Designing a minibinder against a PepSY domain

A tryptophan sits on an exposed strand of our target, a PepSY domain-containing protein from Lactobacillus, with a leucine on one side and a glutamate on the other. Against that strand lies an 81-residue minibinder. The structures here are computed, and every effect on binding is a prediction drawn from them, with nothing measured.

Here is the target: MGQSTQLLDYDYTKEEALNLKKTISRQEANAVALRELHGSTPVLWELTDEDGKAIWKINLIYNNQKRELKIDALNKNII

And here is the starting binder: DEDDEKVIILKIIEELIKNILKRFKKKKSNSIFYFNMPPPDGKEIYFKIRIKDDDEEIEEKIKKIEEILEKIRKIIKKKKD

Backbone model:
Amino acid sequence: MGQSTQLLDYDYTKEEALNLKKTISRQEANAVALRELHGSTPVLWELTDEDGKAIWKINLIYNNQKRELKIDALNKNII
Amino acid sequence: DEDDEKVIILKIIEELIKNILKRFKKKKSNSIFYFNMPPPDGKEIYFKIRIKDDDEEIEEKIKKIEEILEKIRKIIKKKKD
Repeated sequence: MGQSTQLLDYDYTKEEALNLKKTISRQEANAVALRELHGSTPVLWELTDEDGKAIWKINLIYNNQKRELKIDALNKNII
Repeated sequence: DEDDEKVIILKIIEELIKNILKRFKKKKSNSIFYFNMPPPDGKEIYFKIRIKDDDEEIEEKIKKIEEILEKIRKIIKKKKD
């Protein structure tokens, strides 16, 4: 059987995969997103690892349309 | 109309959840998901699902997500009645 994923870095240890506990909270990421898109309604928050970087992906409703923001989960920068 | 807006939001959430199911069936990420659904009964639906590499509970998590999808579909259908 092949690797579990093609994009999962094999050097990723369980401790590195669990590094999500050192990321900003959902509430903190939500505050960043609401500051960027005032009046939006966040509906999905995803904390994920993309290429070794922990990212909050936040999907929001703004003007009855779906919007997505990506936030670096360690430094709060919008990507 | 406020009811139409709620249906639009629920359909967006349904699509997002369907996409998450596709990713889980492909076993493609170490992700934690949170949802907030505007409820017809005033209660917020909130869940947290964590997927790790080699997650042995993936089938149970898929079942939980499918249950949430069914709840959303029932709410949308009720709005049409």

The binder's first strand pairs with the backbone of target Val43, Trp45 and Leu47, while its first helix covers target Val43, Leu44 and Ile61. Every change is in the binder, and each mutant is built on and compared with the baseline, the best design so far.

We begin with Asn36 to Tyr and Glu60 to Gly. According to the prediction, they make the binder no better or worse at holding the target. Strand position 36 keeps its backbone hydrogen bond to target Val43 and still leans on target Trp45, so the ring seems to add little. Position 60, in the second helix, hardly reaches the target.

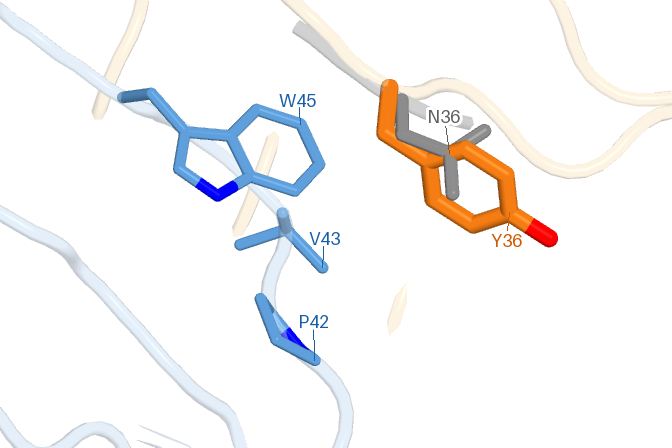
Asn36 to Tyr near target Val43 and Trp45, with the old side chain gray, the new one orange and target residues blue. These views use one predicted model apiece and draw its polar contacts as dashes; the description keeps to bonds found in a majority of the models.

Next come Ile32 to Leu and Arg50 to Gln. This mutant is predicted to associate about as readily as the baseline. The binder shifts, and strand residue 32 gives up target Leu20 but stays paired with target Leu47. Loop residue 50 trades glancing contacts for one with target Thr13.

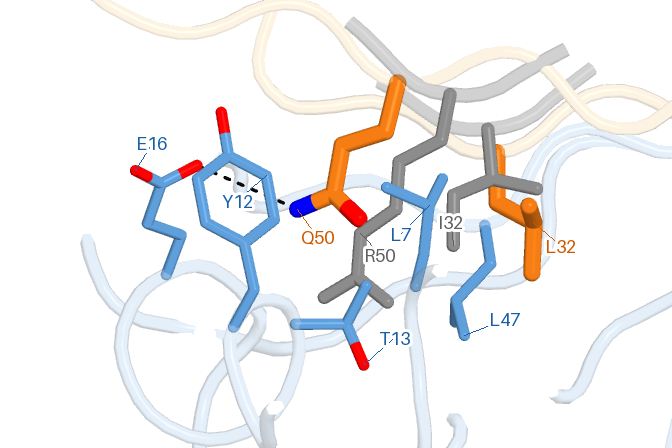
Ile32 to Leu and Arg50 to Gln, with target Thr13 and Leu47.

If Lys27 to Ser with Arg50 to Ile is tested, it should come out roughly level with the baseline. Loop position 27 has no lasting contact either way. The isoleucine finds target Tyr12, a reasonable hydrophobic partner, without evident benefit.

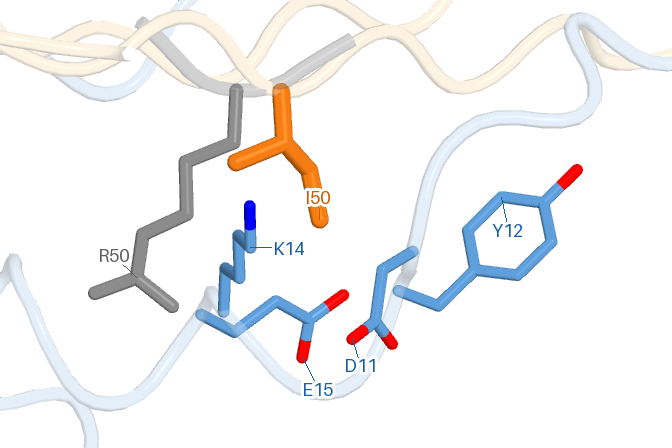
Arg50 to Ile beside target Asp11 and Tyr12.

For Ile9 to Leu, Arg23 to Lys, Ile32 to Thr and Arg50 to Gln, the predicted result is a setback. The mutant cannot be placed reliably, so we have only the old contacts. Binder Ile9 meets target Ile61, binder Arg23 forms a salt bridge with target Glu46, and binder Ile32 lies against two target leucines. Disturbing any of these could matter.

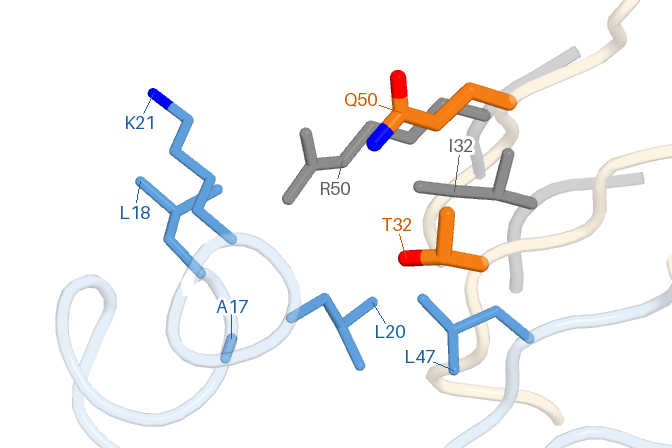
Ile32 to Thr and Arg50 to Gln, overlaid on the baseline pose near target Leu20 and Leu47.

Now take Glu5 to Lys, Ile9 to Lys, Lys26 to Glu and Lys27 to Ser. The computed hold on the target stays about the same. Binder Lys9 still rests on target Ile61, perhaps because lysine's hydrocarbon stem can stand in for isoleucine. Position 5 only grazes target Asn64, and the other two make no stable contact.

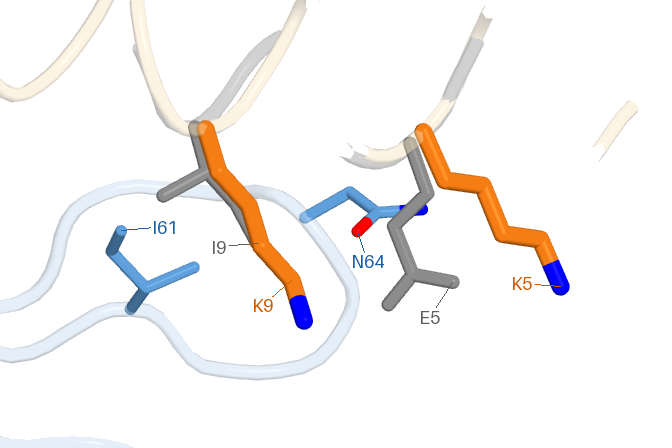
Ile9 to Lys and Glu5 to Lys, with target Ile61 and Asn64.

With Glu5 to Gln, Arg23 to Phe, Ile32 to Val and Asp53 to Ser, the binder is expected to associate far less readily than the baseline. No trustworthy arrangement emerges. Phenylalanine cannot replace the salt bridge to target Glu46, and valine offers target Leu20 less surface, but we cannot separate these possible costs.

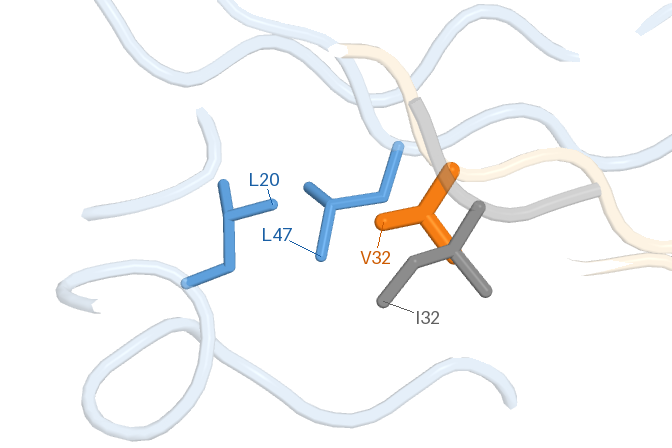
Ile32 to Val, overlaid on the baseline pose beside target Leu20 and Leu47.

Put Ser31 to Arg and Asp53 to Leu to the test, and they should fall behind the baseline. The binder's serine hydrogen bonds to target Glu46 and Thr48. Arginine makes a salt bridge with that glutamate but brings positive charge near target Lys57. The binder moves and its Leu16 leaves target Leu44, which may outweigh the new bridge. Position 53 stays off the interface.

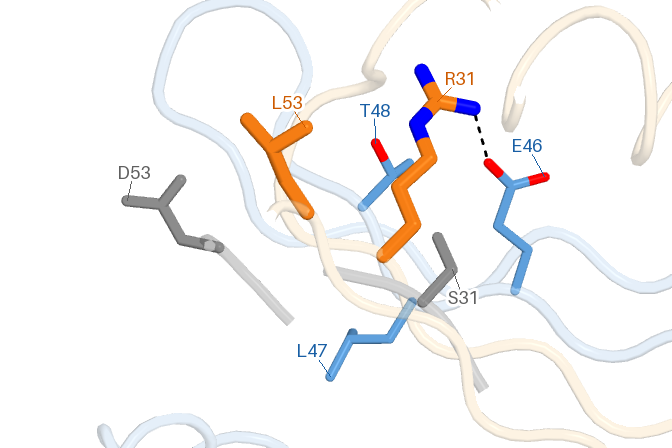
Ser31 to Arg and Asp53 to Leu, with target Glu46 and Thr48.

Ile20 to Glu with Phe33 to Thr amounts to a neutral change in the prediction. Both positions keep touching target Leu44, though the new glutamate sits near the like charge of target Glu46. As the binder shifts, it loses a hydrogen bond to target Thr48 and picks up target Pro42, Val43 and Gln65 through new contacts, possibly in compensation.

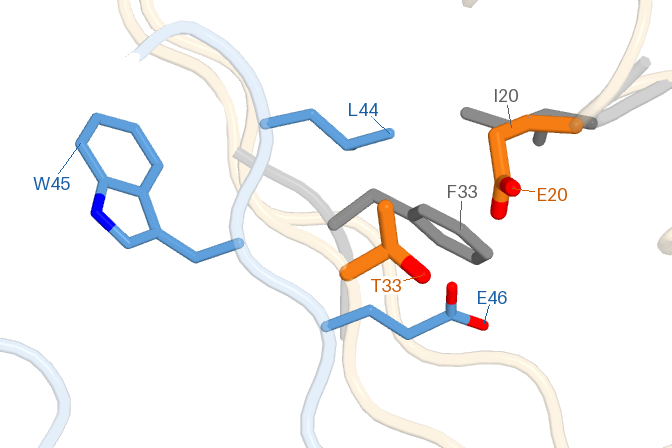
Phe33 to Thr and Ile20 to Glu, with target Leu44 and Glu46.

Consider Ile20 to Ala, Phe33 to Tyr, Phe35 to Thr and Asp54 to Gln. The prediction has them making the binder much worse at holding the target. The first three original side chains all gather around target Leu44. Shrinking two of them plausibly strips its hydrophobic cover, although there is no dependable structure to confirm that.

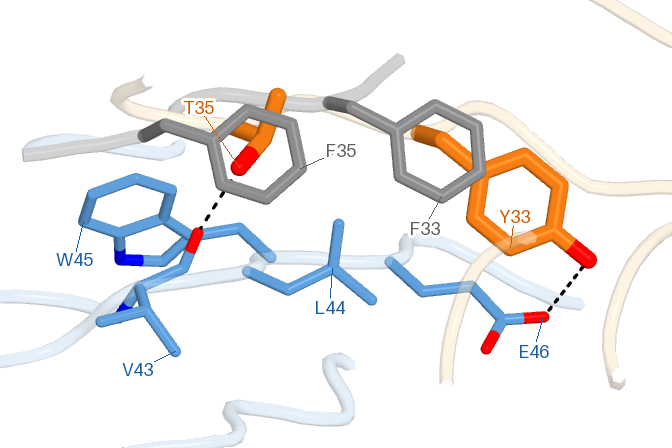
Phe33 to Tyr and Phe35 to Thr, with target Val43 through Glu46.

The mutant carrying Arg23 to His, Phe33 to Ser, Tyr34 to Asp and Asn36 to Leu is predicted to associate less readily than the baseline. Its placement is uncertain. In the baseline, binder Tyr34 lies against target Arg26, Trp45 and Trp56, a broad surface that aspartate probably covers poorly. A second ring and the bridging arginine disappear too, so the cause remains open.

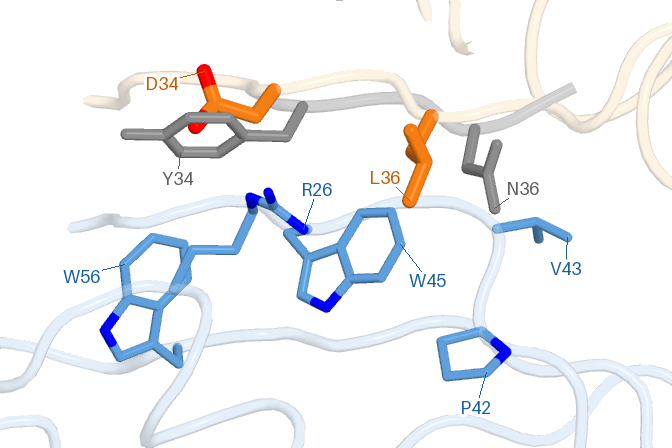
Tyr34 to Asp and Asn36 to Leu, with target Arg26, Trp45 and Trp56.

If we test Leu16 to Tyr with Phe33 to His, we expect it to trail the baseline. The helix's leucine fits among target Leu44, Asn59 and Lys66, where tyrosine may be too bulky, and histidine offers target Leu44 a more polar neighbor. Without a reliable pose, both explanations are guesses.

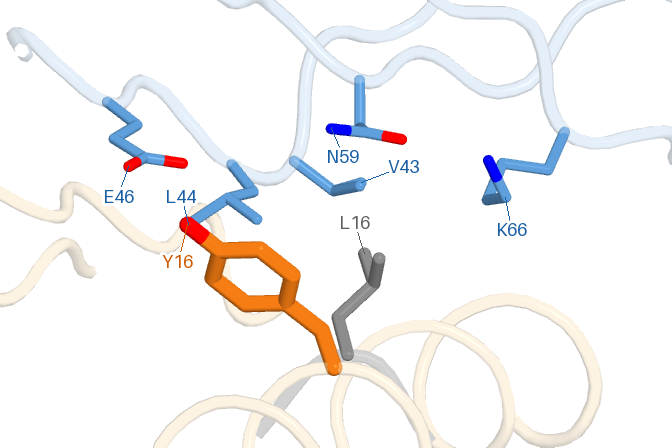
Leu16 to Tyr, overlaid on the baseline pose among target Leu44, Asn59 and Lys66.

For Ile13 to Met, Arg23 to Asn, Tyr34 to Gln and Phe35 to Leu, the computed verdict is a setback. Positions 13 and 35 keep their partners in a shifted pose, but the salt bridge to target Glu46 vanishes. Binder Gln34 hydrogen bonds to target Arg26 while letting go of target Trp56. The new bond apparently fails to cover the losses.

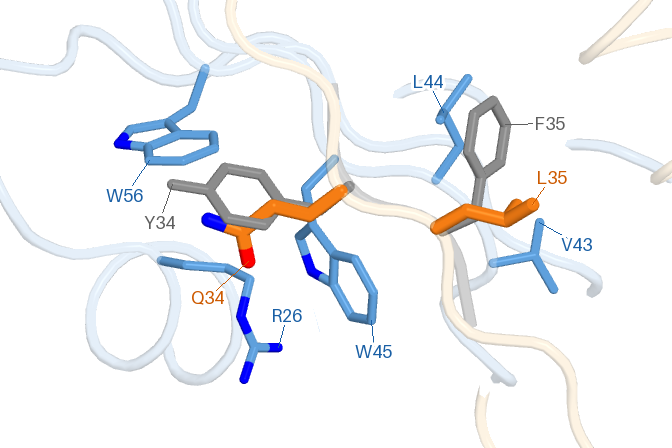
Tyr34 to Gln and Phe35 to Leu, with target Arg26, Leu44, Trp45 and Trp56.

Now take Ile9 to Trp and Ile58 to Tyr. According to the prediction, they make the binder far better at holding the target. Where isoleucine at position 9 reaches only target Ile61, tryptophan spans target Thr41, Val43 and Ile61. The binder resettles, its Glu44 gaining a salt bridge to target Arg26 while its Ile13 and Ser31 lose some contacts. Position 58 has no lasting target contact, so the broad tryptophan ring is the likelier cause, though it is never tried alone. Both changes enter the baseline.

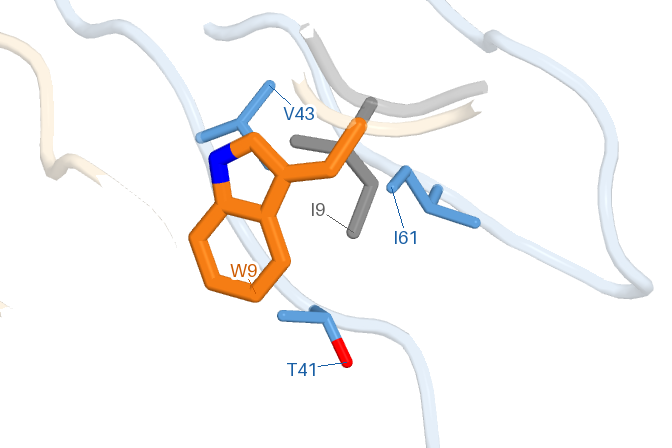
Ile9 to Trp, with target Thr41, Val43 and Ile61.

Next come Ser29 to Thr, Asn30 to Asp, Tyr34 to Trp and Ile51 to His. This mutant is predicted to associate more readily than the new baseline. Binder Trp34 keeps target Arg26, Trp45 and Trp56 as partners, perhaps covering them more fully. Binder Asp30 retains a backbone hydrogen bond to target Thr48 and adds contact with target Leu18, while the two loop positions touch little or nothing. We cannot divide the credit, and all four changes carry forward.

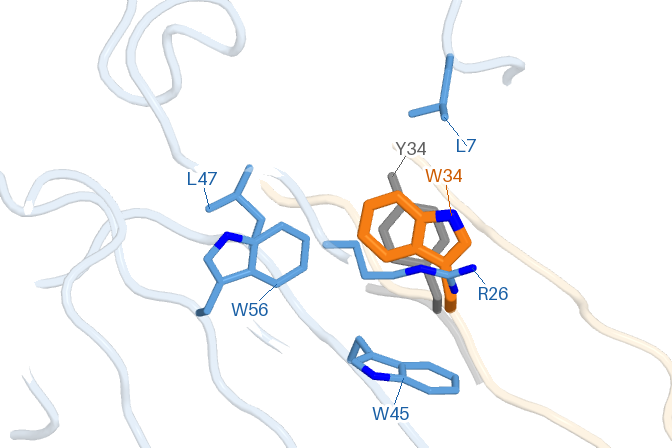
Tyr34 to Trp, with target Arg26, Trp45 and Trp56.

If Arg23 to Lys with Asn36 to Glu is tested, it should come out far behind the baseline. The contacts do not explain this. Lysine still bridges to target Glu46 near target Lys57, and position 36 keeps both target Val43 and Trp45.

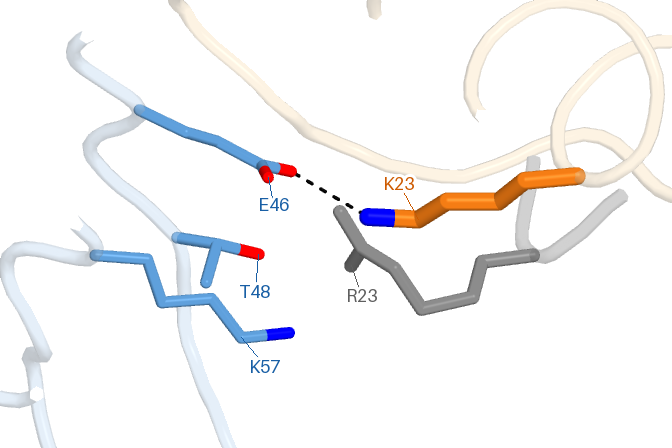
Arg23 to Lys, with target Glu46, Thr48 and Lys57.

Lys11 to Arg with Ile13 to Val adds up to a neutral change in the prediction. Helix position 11 does not engage the target. Valine rests against target Val43, which the isoleucine now only brushes, while binder Ile32 loses target Leu20, seemingly an even trade.

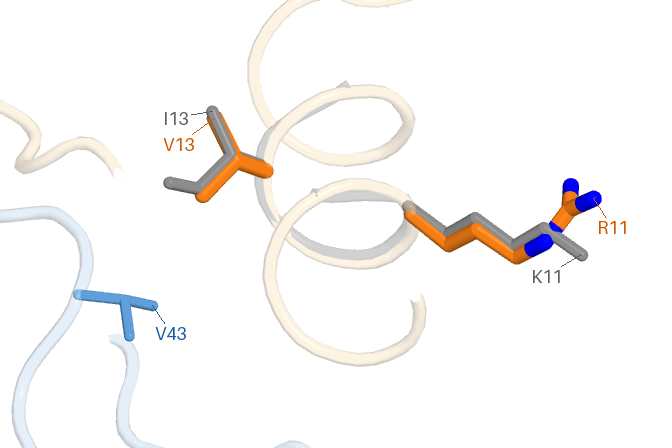
Ile13 to Val and Lys11 to Arg, with target Val43.

Consider Phe35 to Glu and Arg50 to Leu. They leave the binder with a much weaker predicted hold. Glutamate only skims target Leu44, where the ring sits snugly, and leucine forfeits the salt bridge that binder Arg50 makes with target Glu16 in this baseline. The pose moves, and binder Trp9 loses target Val43. Charge on a hydrophobic patch is a plausible culprit, but either change may contribute.

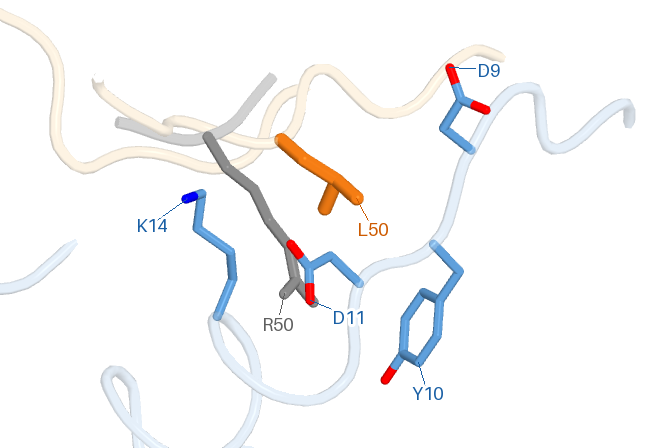
Arg50 to Leu, with target Asp11 and Lys14.

The best design overall therefore carries Ile9 to Trp, Ser29 to Thr, Asn30 to Asp, Tyr34 to Trp, Ile51 to His and Ile58 to Tyr. It is predicted to bind far better than the start, with a confidently modeled interface.

Here is its sequence: DEDDEKVIWLKIIEELIKNILKRFKKKKTDSIFWFNMPPPDGKEIYFKIRHKDDDEEYEEKIKKIEEILEKIRKIIKKKKD

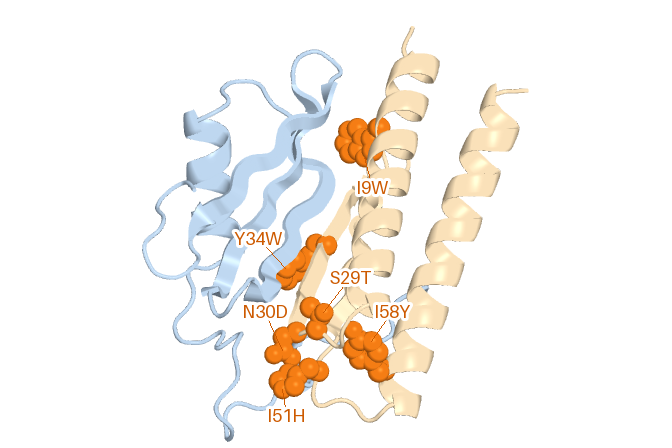
The whole final complex, with the target pale blue, the binder pale orange and side chains that differ from the start as orange spheres.

So what does this target want? The predictions favor a binder strand paired with target Val43, Trp45 and Leu47, supported by large aromatic side chains: tryptophan at binder position 9 over target Thr41, Val43 and Ile61, and at 34 against target Arg26, Trp45 and Trp56. They favor hydrophobic cover for target Leu44, especially binder Leu16 and Phe35, and binder Arg23 and a small polar Ser31 facing target Glu46. Binder positions 13, 20, 32 and 33 each tolerate at least one alternative.

Because the changes come in groups, the cautions are inferences. Every mutant that replaces binder Arg23 or Phe35 is predicted to lose ground, even with a similar side chain. The predictions also argue against removing the ring at binder position 34, crowding position 16, or placing a long, positive side chain at 31 beside target Lys57.